Side-chain swaps in a minibinder against YigI

The target is YigI, a bacterial medium/long-chain acyl-CoA thioesterase.

Target sequence: MDVGIVLKGCGPGWCETTLALQPRHLQQDAVVHAGVLGTMADHTAGGAGMTLMGAQEYVLTVEYKINLLRPATGSALFCRAEVLKPGSAVTVCESMVYAGSDAGGKLVAKATVTLAVMKKTG

Starting binder sequence: GVRVVYEGDDEASERAAEELRAAARALERGEITQEEFLELFLEAWRYIRRSSPDSELYVEIDN

The predicted pose of the binder on its target:
Amino acid sequence: MDVGIVLKGCGPGWCETTLALQPRHLQQDAVVHAGVLGTMADHTAGGAGMTLMGAQEYVLTVEYKINLLRPATGSALFCRAEVLKPGSAVTVCESMVYAGSDAGGKLVAKATVTLAVMKKTG
Amino acid sequence: GVRVVYEGDDEASERAAEELRAAARALERGEITQEEFLELFLEAWRYIRRSSPDSELYVEIDN
Repeated sequence: MDVGIVLKGCGPGWCETTLALQPRHLQQDAVVHAGVLGTMADHTAGGAGMTLMGAQEYVLTVEYKINLLRPATGSALFCRAEVLKPGSAVTVCESMVYAGSDAGGKLVAKATVTLAVMKKTG
Repeated sequence: GVRVVYEGDDEASERAAEELRAAARALERGEITQEEFLELFLEAWRYIRRSSPDSELYVEIDN
């Protein structure tokens, strides 16, 4: 399934994404599915983690906990993720999801994402 | 557009940022994907981090 998450920016230990909301993202009453919020938070955290990985490393999500703080509605979501604790085996990130095109919108979800640091075979 | 920001004063790192700016223009023209651009960003950032530890490199994408 193509969720449609688009990169808006990245730098050392952070990543920002946006999502233009479409009918496939919505449940009844035009509220965004919880799974979409989780996917966005996880994807953006992966991006933030990757900015601190070496050339032979990548990340895979081990777990995340998400708090759904408000119903998400409107035309777009914005997510900013930051690495909270880098590590050689695990990296912990925080993702903040907003309704709107930037962090000026309402905070609708917050996730803590634990990423395993993996080594490429090659 | 795509804006590449290098914050530092290392000559070799500035050249790496300029190469990334060429990649940013390719992204704007649709010649590479965002995934391909991210890989180039990561290569440039890893180089800069080694060469100039006090520097930063980041990108902003305005669609």

Every structure and every change in binding described here is a computational prediction, and none has been checked by experiment.

The first trial makes two swaps in the starting binder, R46→F and V59→A. Computed binding goes down sharply. Before the swaps, R46 in the binder's second helix hydrogen-bonds to the backbone of target M53 and lies against target G54 and A55. V59, in the binder's second strand, rests on target G9 and C10 and pairs with C10 backbone to backbone. The variant has no reliably predicted placement on the target. Phenylalanine cannot donate arginine's hydrogen bond and alanine offers less surface than valine, so either swap could be responsible.

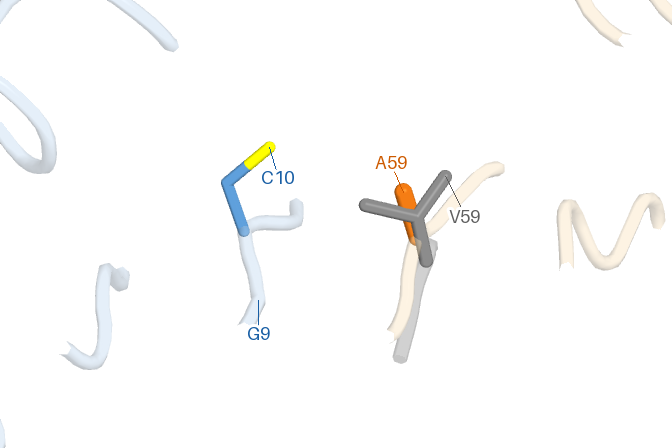
V59→A beside target G9 and C10, with the old side chain in gray, the new one in orange and target residues in blue. Only one of the repeated predictions is pictured each time, with dashes for its possible hydrogen bonds; only those that persist from model to model count as bonds in the text.

Trial 2 pairs R46→K with E60→A, and the predicted effect is strongly negative. Again the binding arrangement is uncertain. Binder E60 only grazes target K8 and G9, which makes position 46 the likelier cause, though the two are not separated. Lysine keeps the positive charge but lacks arginine's flat guanidinium group, which may be what fits against the target loop. The starting design remains the current lead.

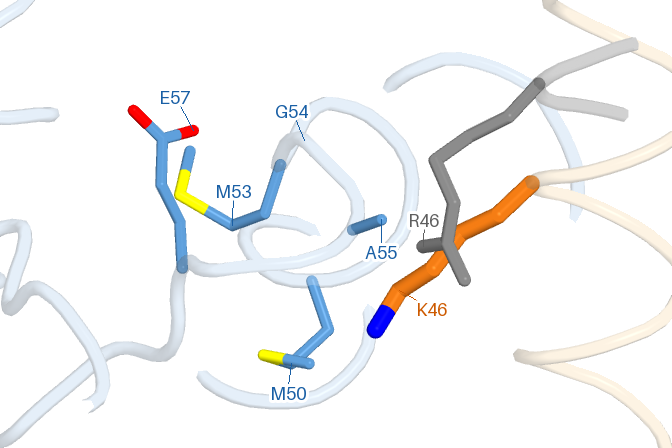
R46→K with target M50, M53, G54, A55 and E57.

Trial 3 combines W45→L and Y58→S. The pair is computed to be favorable. Binder W45 lies against target P12 and hydrogen-bonds to the backbone of target T51; leucine gives up that bond but sits against both residues. Serine at 58 stays in contact with target W14, as tyrosine does. Elsewhere, binder Q34 loses its hydrogen bond and packing with target L7, and binder V59 loses its contact with target G9. These contacts do not explain the gain. Smaller side chains may let the binder settle more comfortably, but neither swap can be credited alone. Both are carried forward in the current lead.

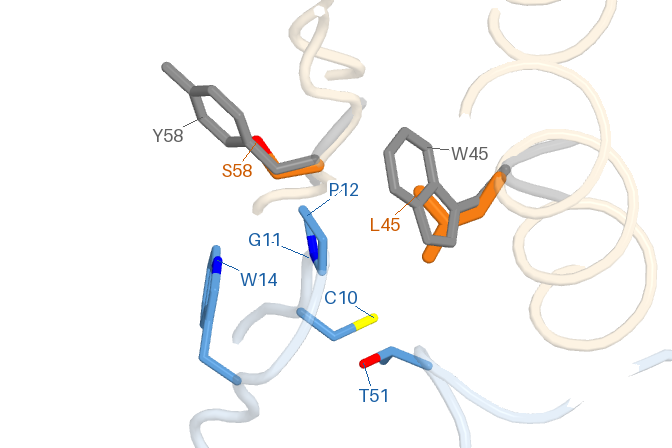
W45→L and Y58→S among target C10, G11, P12, W14 and T51.

Trial 4 introduces L38→A and R49→K, which together are expected to reduce affinity greatly. In the current lead, these second-helix residues both touch the target, L38 at L7 and R49 at L52. No dependable complex is predicted for the variant. Alanine is probably too short to reach the target leucine, and lysine may cover L52 less well than arginine, but their shares of the loss are unknown.

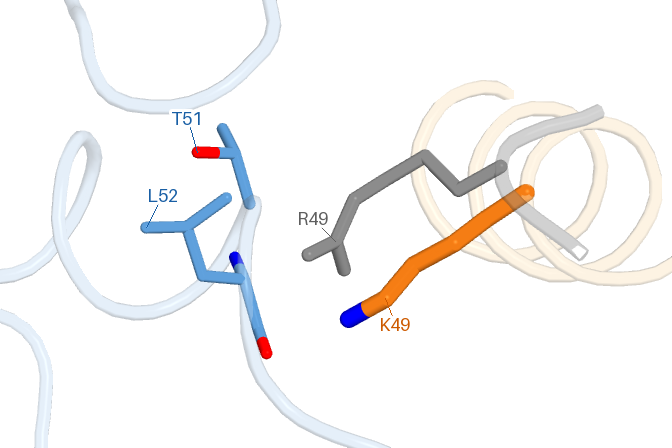
R49→K near target T51 and L52.

Trial 5 changes a single residue, L38→N. The swap is predicted to be very harmful. Where leucine nestles against target L7, asparagine hardly reaches it. The two side chains are broadly similar in shape, but asparagine's polar amide is a poor partner for a hydrocarbon surface. Position 38 therefore seems to need a nonpolar side chain large enough to meet L7.

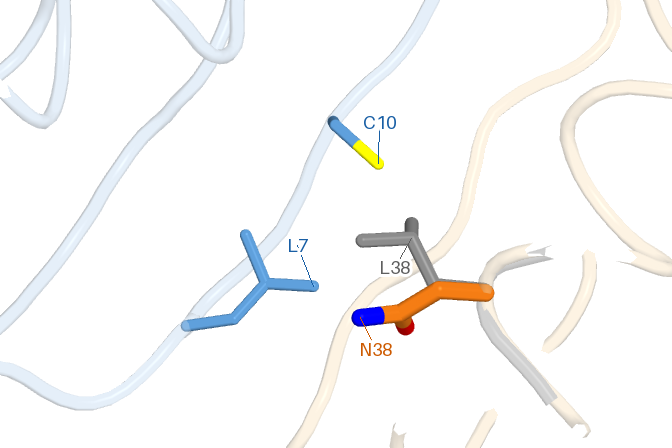
L38→N with target L7 and C10.

In trial 6 the swap is V59→I, and computed binding goes up. Valine in the current lead holds target C10 through a backbone hydrogen bond. Isoleucine keeps that bond and also presses against C10. Both residues are β-branched and suit a strand, so the extra carbon plausibly fills a little space without disturbing the pairing. The current lead now includes I59.

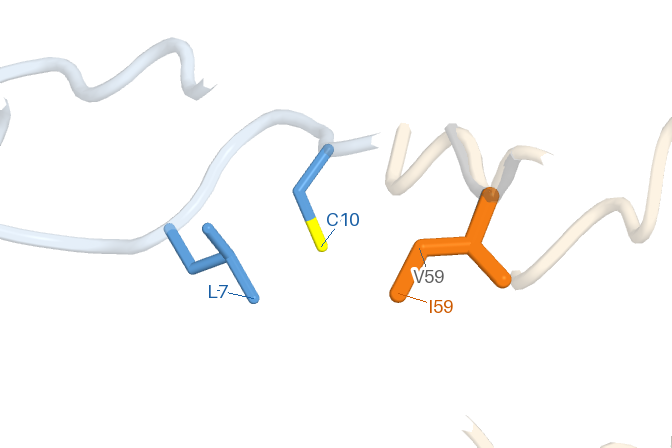
V59→I with target L7 and C10.

Trial 7 tests S55→K. Predicted binding is essentially unchanged. This residue sits in a binder loop, and neither serine nor lysine makes a lasting contact with the target, so the added charge apparently has no partner there. The current lead keeps serine.

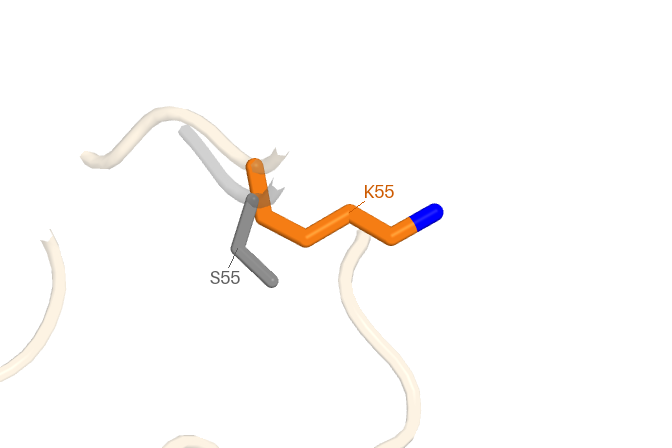
S55→K, with no target residue near enough to be drawn.

Trial 8 puts L38→N together with E60→R, and the combination is computed to be highly unfavorable. In the current lead, L38 touches target L7 while E60 only skims target K8 and G9. The variant cannot be placed with confidence, so its contacts are unknown. Asparagine at 38 could account for the loss by itself, given trial 5, leaving the effect of arginine open.

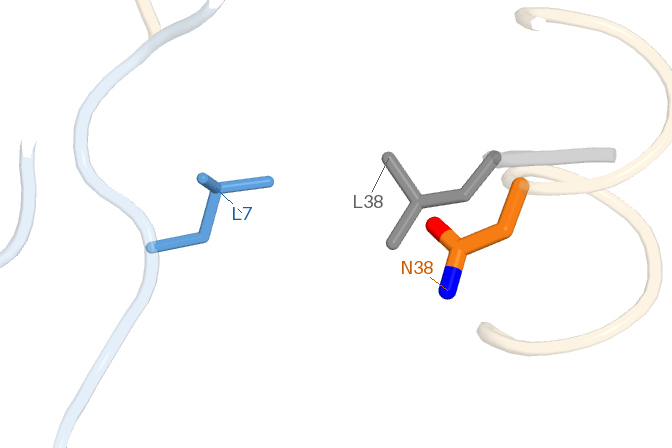
L38→N beside target L7, with the variant superimposed on the earlier design's pose.

Trial 9 makes the swap D62→E, which is predicted to be harmless but no help. Position 62, in the binder's second strand, has no steady hold on the target with either residue. Lengthening an acidic side chain that lacks a partner would be expected to do little, and aspartate stays.

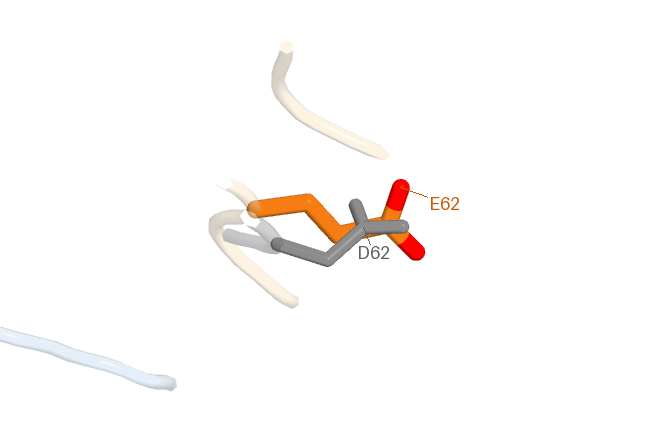
D62→E, with no target residue within drawing range.

Trial 10 joins L38→N to L57→P. Computed binding drops steeply, and the variant's position on the target is unresolved. Binder L57 only brushes target G11 and P12, but it belongs to the strand that pairs with the target. Proline lacks a backbone NH and restricts the chain's shape, so it could distort that strand. With asparagine also present at 38, its own effect cannot be read here.

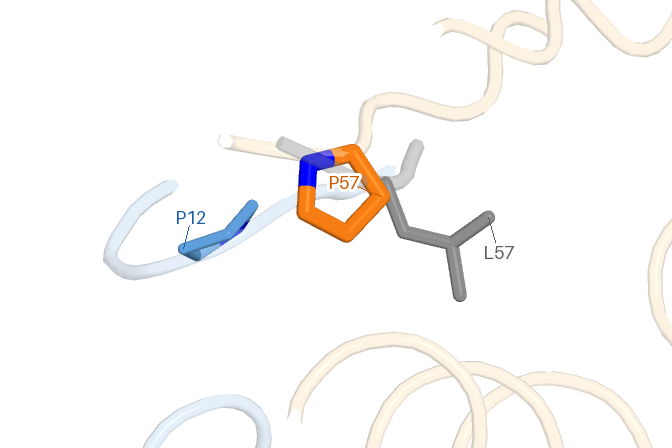
L57→P near target P12.

Trial 11 combines L57→P and E60→R. The predicted effect is negative and large. Proline skims target G11 and P12 much as leucine does. Arginine reaches further than glutamate, lying against target W14 and forming a salt bridge with target E16, though it also approaches the like charge of target R80. Binder Q34 gains a contact with target V6 and a hydrogen bond to the backbone of target L7. Meanwhile, binder L38, R49 and I59 lose their packing against target L7, L52 and C10, respectively. Such scattered changes suggest that the whole binder shifts, and that the new contacts do not make up for the lost ones.

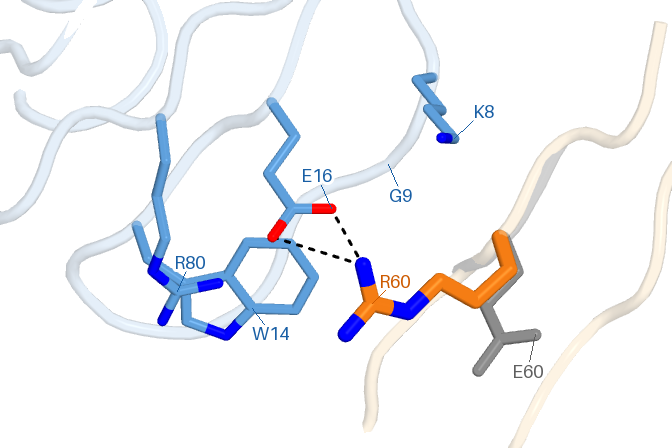
E60→R with target K8, G9, W14, E16 and R80.

Trial 12 returns to L38→N alone, now in the design carrying I59. It is expected to reduce affinity severely. The leucine that meets target L7 is gone, and this time no trustworthy binding arrangement emerges. The improvement at position 59 does not appear to compensate for a polar residue at 38.

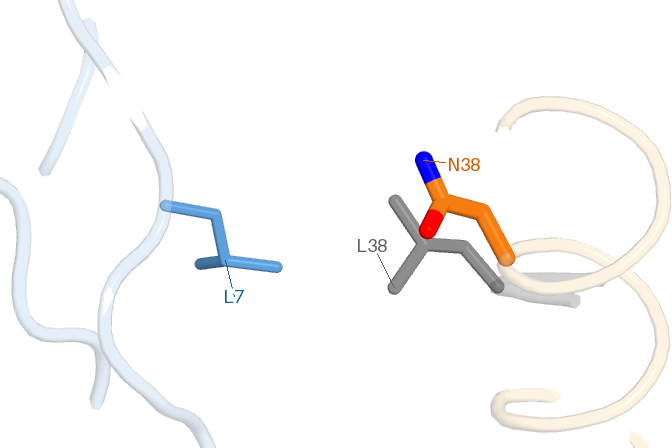
L38→N and target L7, with the variant overlaid on the earlier design's pose.

Trial 13 brings together L57→P and D62→E, and computed binding falls a long way. Neither original residue makes much contact with the target, yet the variant has no convincing placement. Because D62→E is neutral alone, proline is the likely cause, presumably through its effect on the binder's backbone.

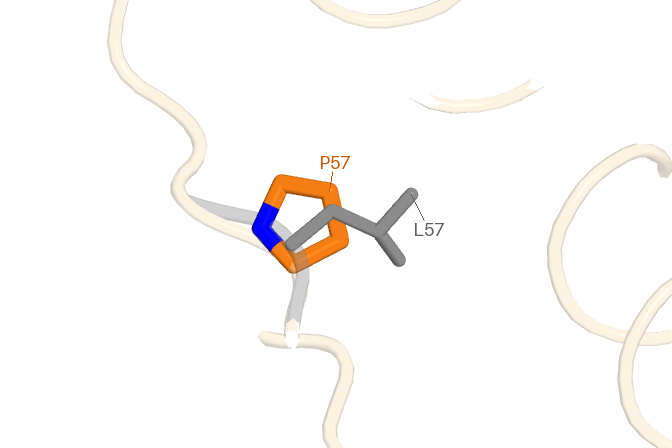
L57→P, with no target residue close enough to be shown.

In trial 14, A26→R accompanies L38→N. The pair is predicted to be strongly harmful. A26 lies in the binder's first helix without any consistent target contact, whereas L38 rests on target L7. The variant's binding mode is uncertain. This matches the other designs containing N38 and says little about arginine at 26.

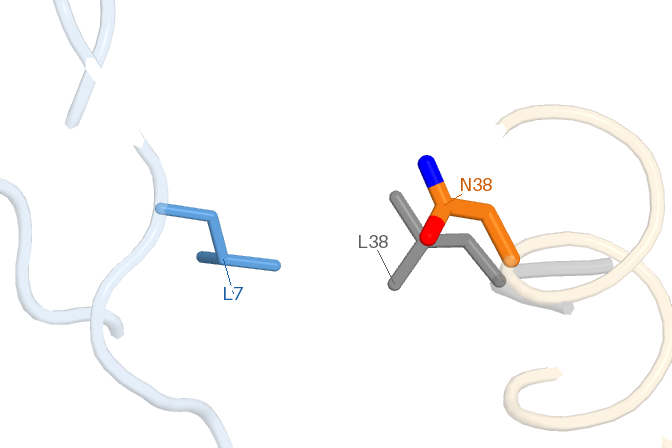
L38→N next to target L7, with the variant laid onto the earlier design's pose.

Trial 15 makes F41→S and L45→N, and the predicted effect is heavily negative. These residues sit one turn apart on the binder's second helix, F41 against target C10 and L45 against target P12 and T51. The variant yields no reliable complex. Replacing both with smaller or more polar residues probably strips away a continuous hydrophobic patch, although the loss cannot be divided between them.

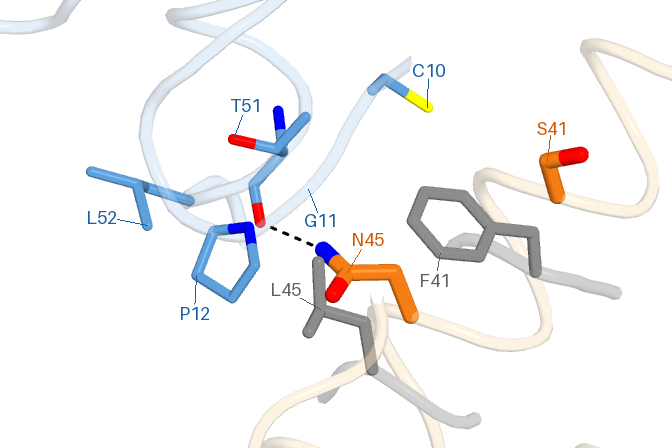
F41→S and L45→N with target C10, G11, P12, T51 and L52.

Trial 16 tries L57→V with E60→H. Computed binding stays about level. Valine touches target G11 and P12 as lightly as leucine does and, unlike proline, is well suited to a strand. Histidine lies against target W14, where glutamate only grazes K8 and G9, but the pair brings no net gain. Neither swap is kept.

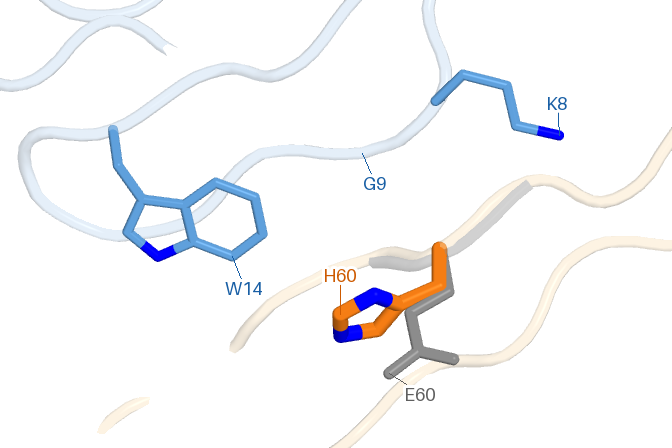
E60→H with target K8, G9 and W14.

Trial 17 tests E60→R by itself, and the predicted effect is neutral. Arginine trades glutamate's faint contacts for packing on target W14 and a salt bridge with target E16. An exposed salt bridge often gains little once the costs of shedding water and fixing a flexible side chain are paid, which may apply here. The result also points to proline as the source of the loss in trial 11. The current lead keeps E60.

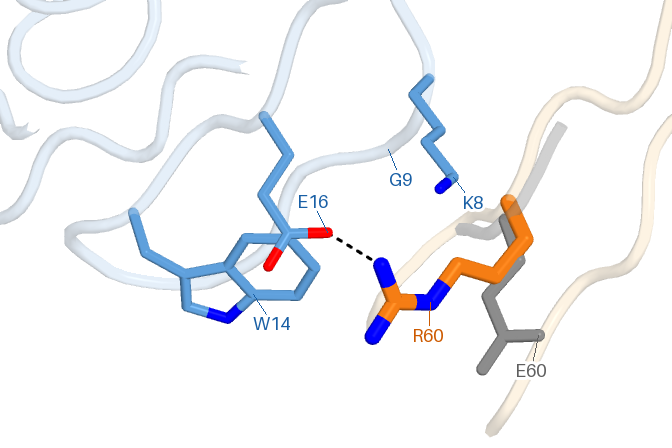
E60→R with target K8, G9, W14 and E16.

The best design overall is the one from trial 6, carrying W45→L, Y58→S and V59→I. Its interface is confidently modelled, and its computed binding is far above that of the starting design.

Final binder sequence: GVRVVYEGDDEASERAAEELRAAARALERGEITQEEFLELFLEALRYIRRSSPDSELSIEIDN

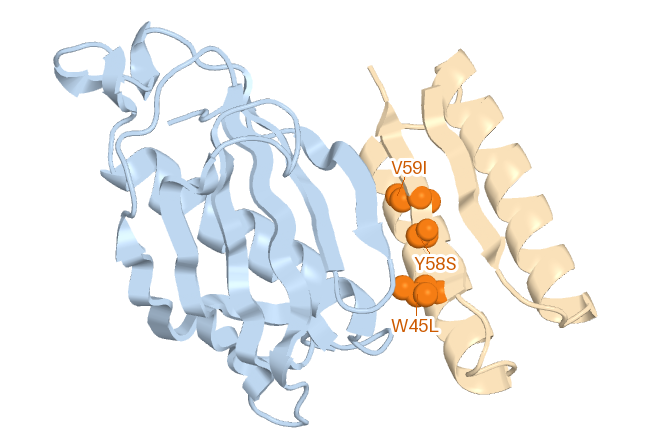
The whole final complex, with the target in pale blue, the binder in pale orange and the side chains that differ from the start as orange spheres.

Against YigI, the predictions favor a binder that pairs a strand with the target's K8–C10 segment and lays a largely hydrophobic helix beside it. In the strand, binder I59 and I61 form backbone hydrogen bonds to target C10 and K8, with I59 also packing against C10 and I61 against L7 and K8. Isoleucine is preferred to valine at 59. Along the helix, the favored design has nonpolar side chains at L38 for target L7, F41 for C10, L42 for M50 and T51, and L45 for P12 and T51. The evidence is most direct at 38, while L42 and I61 are never varied. Leucine at 45 and a small serine at 58, next to target W14, are favored as a pair over the original aromatics.

The predictions also favor keeping binder R46, which hydrogen-bonds to the backbone of target M53, and binder R49, which covers target L52, although each is replaced only alongside another swap. They argue against small or polar residues on the helix's hydrophobic face, especially asparagine at 38, and against proline at 57. Binder positions 55, 60 and 62 tolerate some change, but neither added charge nor a new salt bridge there is predicted to improve binding.